A binder for this nuclear transport factor 2 family protein faced a mixed chemical problem. The site set hydrophobic and aromatic side chains among acidic and basic ones, so a partner had to cover greasy surface without stranding charged groups away from water. Every structure and outcome described here was computed by a predictive model, and none was measured in a laboratory.

Target sequence: MTSDERLSTAVDIYFRALHGCDGDLLDAVFHPTASLFDVDDGYVRVDPYPIWRQEVVSRPSPAAAGQQRDDNVVAVHWLSASCATVHVRLRILDQIFVDHLSFVLDDGRFRIVAKTWHLERTT

Starting minibinder, 68 residues: MPFEVLASLIWRNFKGNHIAYFLVKVKGQFRIAPVELDKSVDEEDVEELALEVVDEMVENGELGRQSH

This is the structural model for those sequences.
Amino acid sequence: MTSDERLSTAVDIYFRALHGCDGDLLDAVFHPTASLFDVDDGYVRVDPYPIWRQEVVSRPSPAAAGQQRDDNVVAVHWLSASCATVHVRLRILDQIFVDHLSFVLDDGRFRIVAKTWHLERTT
Amino acid sequence: MPFEVLASLIWRNFKGNHIAYFLVKVKGQFRIAPVELDKSVDEEDVEELALEVVDEMVENGELGRQSH
């Protein structure tokens, strides 16, 4: 399996995890020490993955609401065969998000060690 | 205002201060409430003191937007 194929697999797991609010899929693609970052009203907000994970699994999911997946990769930027940032876009219910997902290769699988994100728009 | 704590995580930042994160449910909505406490606070006291801060945040409407 090539690095490109491994990365595509990890990104697909991420999309599936958010669509289903699936904690097991999240754990398959996130590094347990990961953190999430955004800017809320001018202030940097940091969410450690373990606490954010628990919030995600508590939500009603897009899948349970009957929503089809609506997501795509915008760009991939490789630093090496083992380190890449992926720019993705995804819909969750009435919101469109854009993310930068920082991946590292960990024991044959790409894992997210950092996510920065932005609410692009509400529909 | 009543709120329910669903999960917590207590870490330390690079300054050595305690960072307590609480997943709370308030009026049916989920929020992550972060509280930073001085490193001199004893570890056994962190959760209780941080929850007092969360109580004030809830009363004052100071919880941020839902996370993604």

In the starting model, the binder's three strands lay against the target from D47 to S58, while its tail, residues 65 to 68, reached target D40, R45 and a pocket lined by F97 and W117. Each candidate was built from and compared with the best design so far, called the reference.

## Candidate 1: F22Y

Binder F22, on the second strand, had no consistent contact with the target. F22Y was predicted to be affinity-enhancing and became the reference. The tyrosine only grazed target I51, but its neighbour Y21 gained a hydrogen bond to the backbone of target V46, so the benefit may have been indirect.

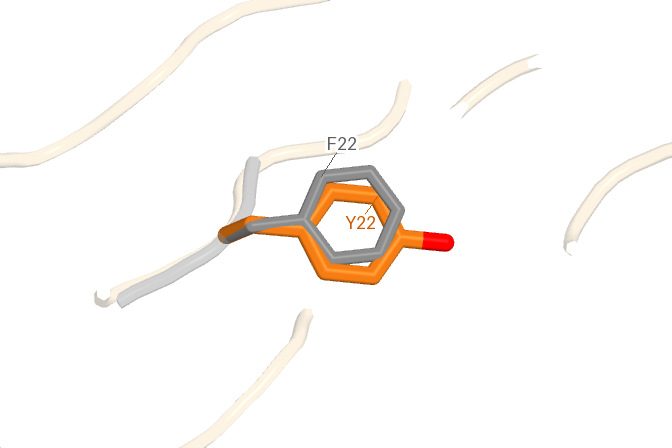
F22Y, with no target residue near enough to draw; close-ups show the old side chain in gray, the new in orange and target residues in blue. These views use one predicted model apiece and draw its polar contacts as dashes; the discussion ignores those that don't recur across predictions.

## Candidate 2: S8E, L9E, Y21F

On the first strand, S8 brushed target I51 and L9 rested against target P48 and P50. Y21 covered target P48 and I51 and bonded to the V46 backbone. With these substitutions, the target was expected to find the binder a looser partner.

F21 lost the hydrogen bond, and both it and binder L23 lost target I51. E9 lay against target P48 and I51, plausibly a poor setting for a charge, though no single substitution could be blamed.

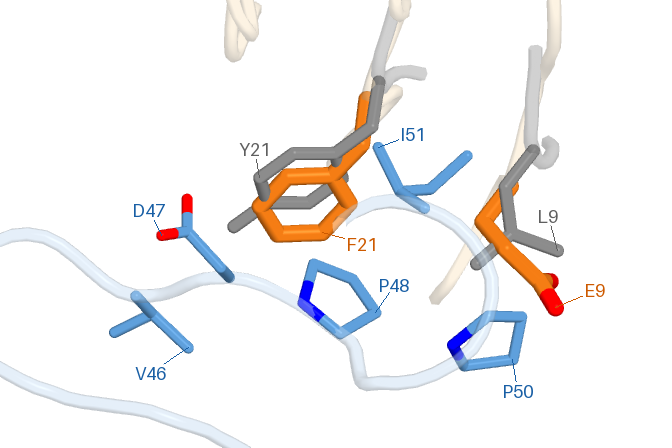
Y21F and L9E with target V46, D47, P48, P50 and I51.

## Candidate 3: L23A

L23, on the second strand, lay across I51, Q54 and E55 of a target helix. The predicted affinity conferred by L23A trailed that of the reference. Alanine no longer reached target Q54, and binder Q66 lost its hydrogen bond to target E55. New contacts appeared elsewhere, but apparently did not make up for leucine's coverage of the helix.

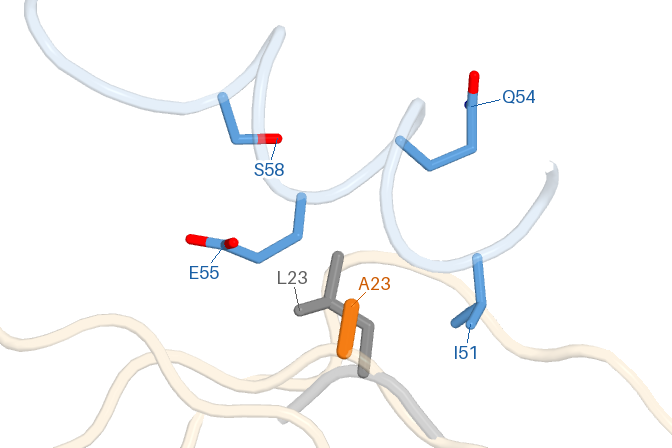
L23A with target I51, Q54, E55 and S58.

## Candidate 4: Y21Q, F30L, Q66E

Y21 covered target P48 and I51, F30 on the third strand leaned on target E55, S58 and R59, and Q66 hydrogen-bonded to target E55. Carrying these substitutions, the design was predicted to be a much weaker binder, and it could not be placed reliably. Losing two aromatic rings and putting an acid near target E55 were both plausible causes.

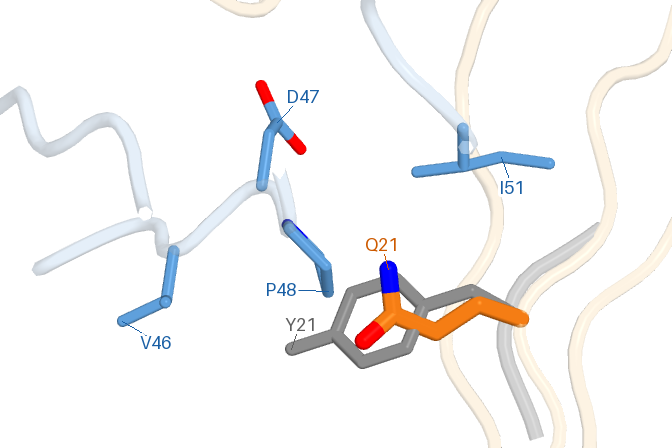
Y21Q, laid onto the earlier design's pose, with target V46, D47, P48 and I51.

## Candidate 5: L9M, F30R, R65Y

L9 touched target P48 and P50, and F30 lay along target E55, S58 and R59. In the tail, R65 formed salt bridges with target D38 and D40, although it sat near the like charge of target R45. The binder ended up with far worse predicted binding and no trustworthy pose. Tyrosine could not form those salt bridges, and R30 may have been repelled by target R59.

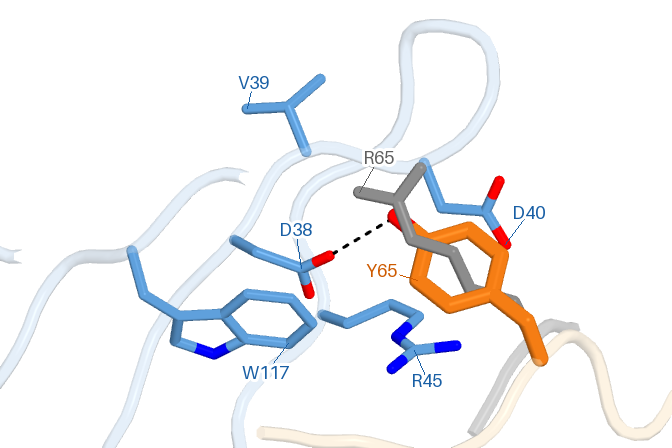
R65Y with target D38, V39, D40, R45 and W117.

## Candidate 6: W11E, Y22F, R65H

W11, on the first strand, rested on target P48, Y22 grazed target I51, and R65 paired with target D38 and D40. This variant was predicted to perform better and became the reference, restoring the original F22.

H65 hydrogen-bonded to target D38, D40 and R45. A largely neutral histidine may have suited this mixed-charge patch by avoiding repulsion from R45, although its effect was not isolated. The gain came despite E11 scarcely reaching target P48, L9 leaving target P50, and Y21 losing its bond to target V46.

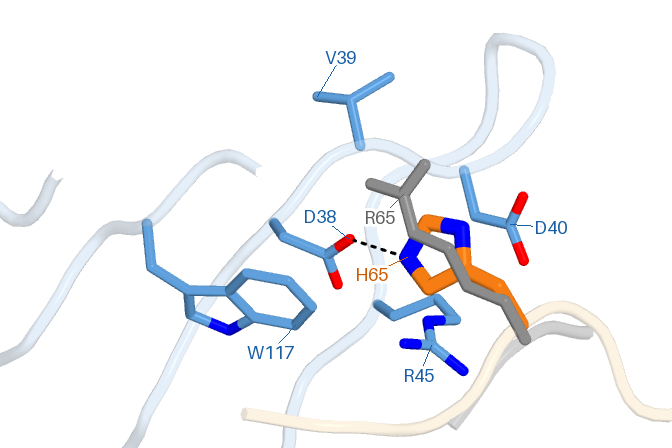
R65H with target D38, V39, D40, R45 and W117.

## Candidate 7: Y21D

Y21 still covered target P48 and I51. Y21D was modelled as affinity-reducing. Aspartate kept only P48, while binder L23 lost target I51 and F30 lost target R59. A short, charged side chain was probably a poor substitute for a broad ring on this nonpolar patch.

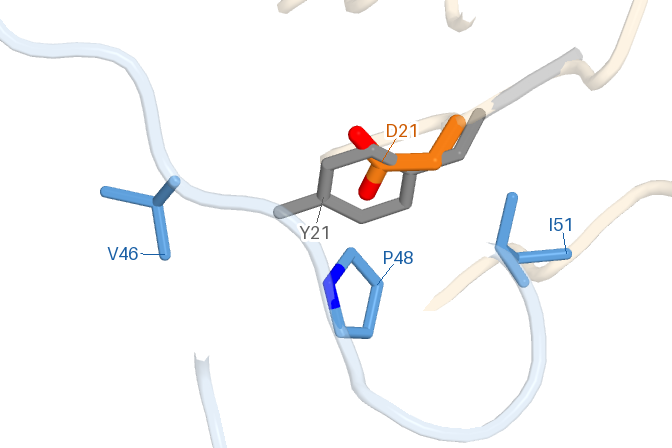
Y21D with target V46, P48 and I51.

## Candidate 8: L23R

L23 spanned target I51, Q54 and E55. With L23R, the target was predicted to find the binder a far looser partner. Arginine kept those contacts and added a hydrogen bond to target S58, but binder A7 lost target Q54, and F30 lost target S58 and R59. The long, charged side chain seemingly disturbed its neighbours' fit, at a cost that the new bond could not repay.

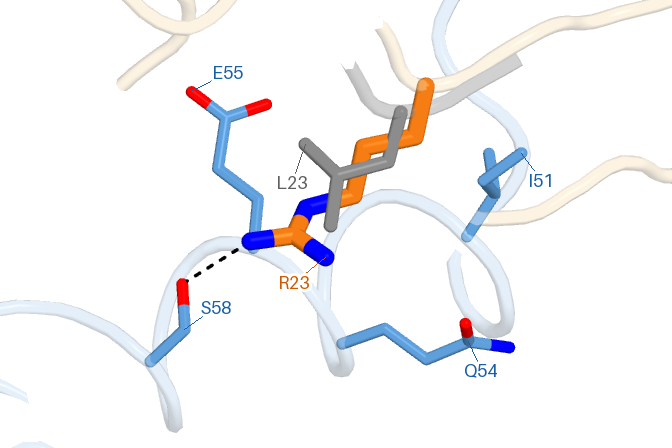
L23R with target I51, Q54, E55 and S58.

## Candidate 9: Y21V, I32Y, H68L

Y21 lay over target P48 and I51, and I32 on the third strand met target D47, I51 and W52. The terminal H68 nestled among target L90, F97, K115 and W117, hydrogen-bonding to D99 and K115. Predicted affinity fell far below that of the reference, and no dependable pose emerged. Leucine could not supply histidine's side-chain bonds, though reshaping the strand surface may have mattered as much.

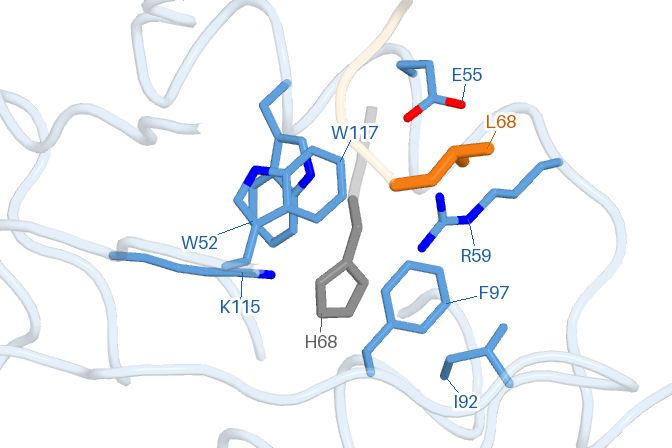
H68L with target W52, E55, R59, I92, F97, K115 and W117.

## Candidate 10: S8N, L23I, H65N

S8 skimmed target I51, L23 spanned the target helix, and H65 bonded to target D38, D40 and R45. This candidate was predicted to be a weaker binder. N65 kept the backbone bonds, but its side chain bonded only to target D40. I23 retained leucine's partners, yet binder A7, F30 and I32 lost target Q54, R59 and D47, respectively. Either fewer polar bonds or isoleucine's different branching could have been responsible.

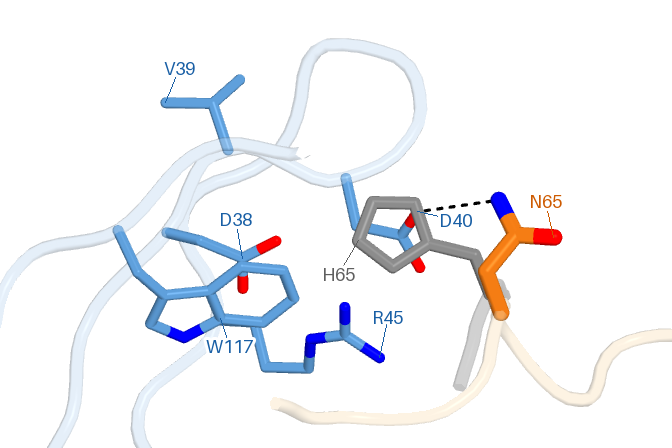
H65N with target D38, V39, D40, R45 and W117.

## Candidate 11: L23H, H65E, H68W

L23 lay on the target helix, H65 bonded to target D38, D40 and R45, and H68 occupied the pocket. The binder came out far worse in predicted binding, with its placement uncertain. Glutamate would have faced two target acids and tryptophan may have overfilled the pocket, but neither effect could be separated from that of L23H.

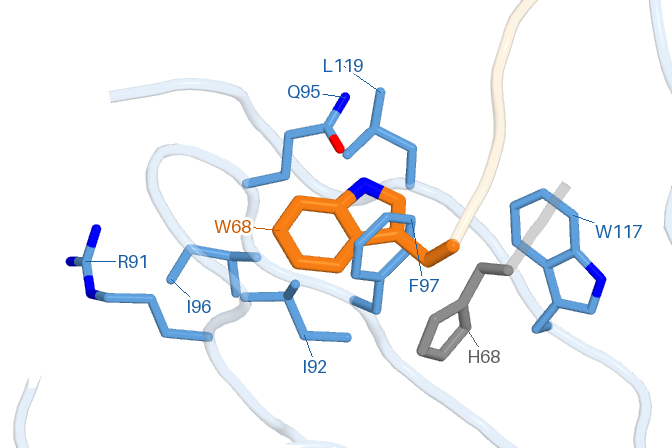
H68W, laid onto the earlier design's pose, with target residues including I92, F97 and W117.

## Candidate 12: L9K, L63R, H65F

L9 touched target P48, L63 in the tail loop lightly met target R45, and H65 bonded to the charged patch. The variant was predicted to perform far worse, and the model settled on no reliable arrangement. Phenylalanine offered a ring without histidine's hydrogen bonding, and the new positive charges may have been unwelcome beside target P48 and R45.

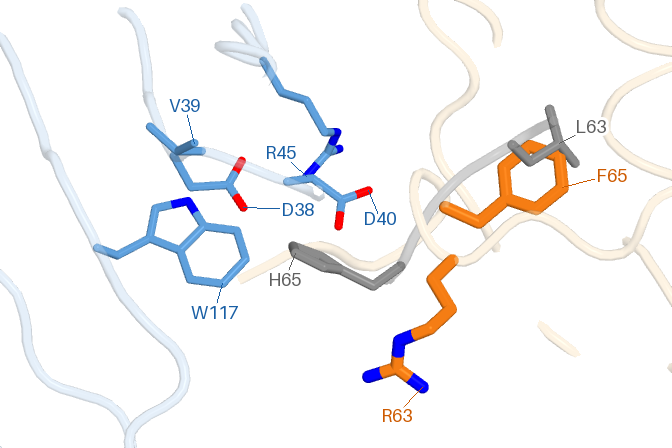
H65F and L63R with target D38, V39, D40, R45 and W117.

## Candidate 13: Y21W

Y21 rested on target P48 and I51. Y21W was computed to be about affinity-neutral, and the reference stayed unchanged. Tryptophan kept both contacts and hydrogen-bonded to the backbone of target V46. This suggested that either large ring could cover the patch, with little to gain from that bond.

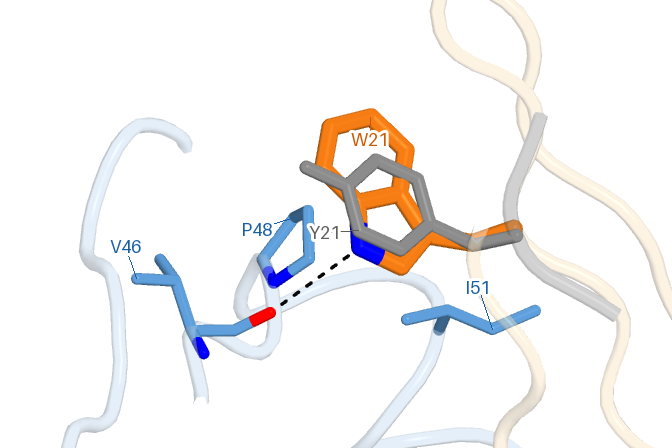
Y21W with target V46, P48 and I51.

## Candidate 14: S8L, G64P, Q66P

S8 brushed target I51, G64 lay at the edge of target D40 and R45, and Q66 hydrogen-bonded to target E55. The target was predicted to find this candidate a tighter partner, and it became the reference.

L8 and P64 remained marginal contacts, while P66 traded the E55 bond for a backbone bond to target R45. Binder H65 lost its side-chain bonds to target D38 and R45, and I32 left target D47. The contacts alone did not explain the gain. Prolines restrict the backbone and may have held the tail near its bound shape, though S8L could also have contributed.

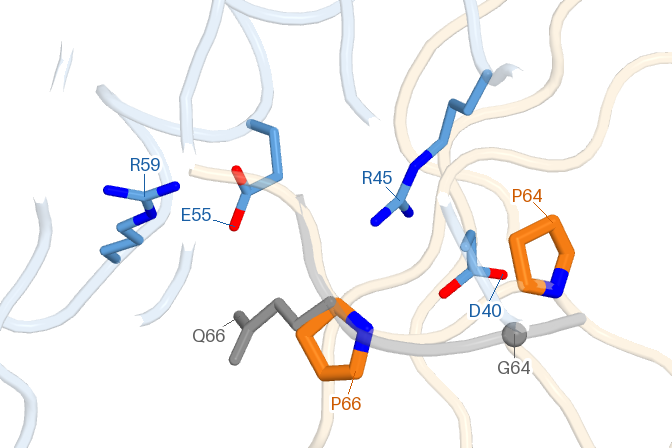
Q66P and G64P with target D40, R45, E55 and R59.

## Candidate 15: F30D, I32V, H68N

F30 lay against target E55, S58 and R59, I32 against target I51 and W52, and H68 in the pocket. Predicted affinity trailed the reference by a wide margin, and the pose was unresolved. All three side chains had shrunk, probably leaving target surface uncovered, and D30 may have placed an acid near target E55.

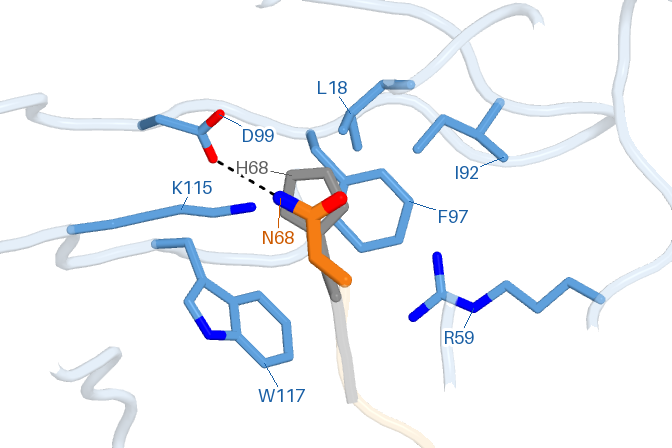
H68N with target L18, R59, I92, F97, D99, K115 and W117.

## Candidate 16: I19V, L23A, H65K

I19, on the second strand, made no lasting target contact, L23 spanned the target helix, and H65 bonded to target D40. This design was expected to be a much weaker binder. V19 stayed clear of the target, A23 again lost target Q54, K65 made no side-chain bond to target D40, and binder S67 lost its bond to target R45. L23A had been unfavorable alone, and the larger drop here may have reflected the tail's losses.

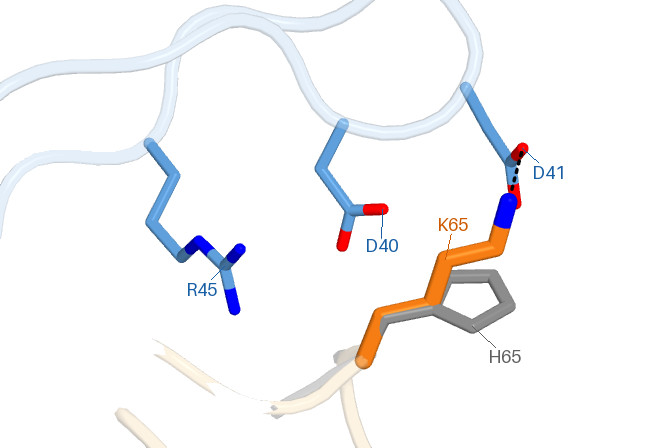
H65K with target D40, D41 and R45.

## Candidate 17: L6V, L23F, S67G

L6, on the first strand, skimmed target S58, L23 lay on the target helix, and S67 hydrogen-bonded to target R45 and D47 and, through its backbone, to R59. The binder ended up with far worse predicted binding and no credible pose. Glycine removed a hydroxyl and probably loosened the tail, while phenylalanine may have crowded the helix.

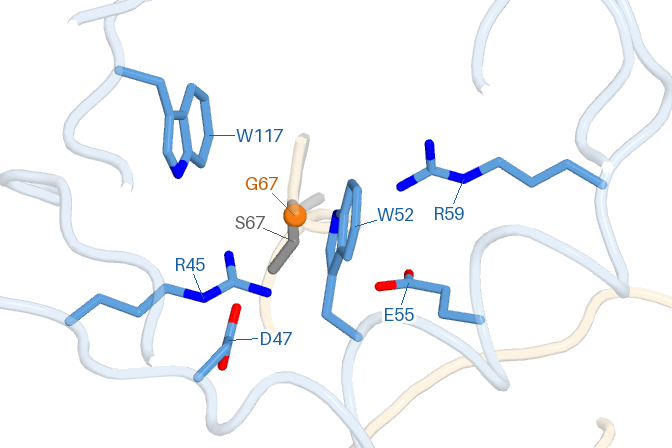
S67G with target R45, D47, W52, E55, R59 and W117.

## What the target asked of a binder

The best design was candidate 14, which differed from the start by S8L, W11E, G64P, R65H and Q66P. It was predicted to bind far better than the start, with a confidently modelled interface.

Final sequence: MPFEVLALLIERNFKGNHIAYFLVKVKGQFRIAPVELDKSVDEEDVEELALEVVDEMVENGELPHPSH

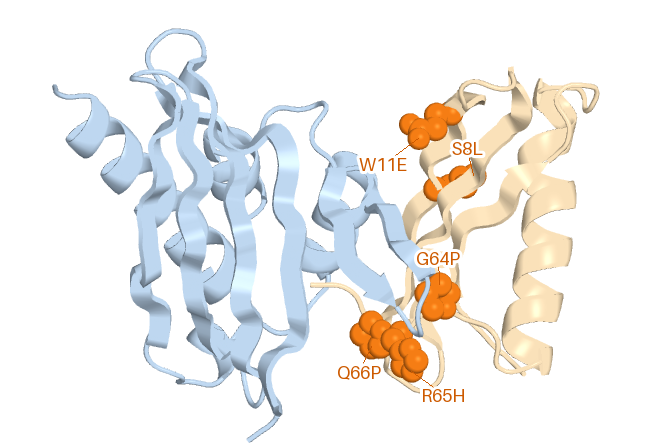
The final complex, with the target in pale blue, the binder in pale orange and side chains that differ from the start as orange spheres.

On the binder's strands, the predictions favored tyrosine or tryptophan at 21, over target P48 and I51, and leucine at 23, against target I51, Q54 and E55. Single substitutions supported both choices, arguing against an acid at 21 and against alanine or, especially, arginine at 23. Binder A7, L9, F30 and I32 completed this nonpolar face.

In the binder's tail, the predictions favored histidine at 65 beside target D40, flanked by prolines, then serine at 67 bonding to target R45 and D47, and histidine at 68, combining an aromatic ring with hydrogen bonds to target D99 and K115. These preferences were less certain, because tail positions only ever changed alongside others. Overall, the predictions disfavored adding charge at the center of the nonpolar face, shrinking its side chains, or removing the polar groups at 67 and 68.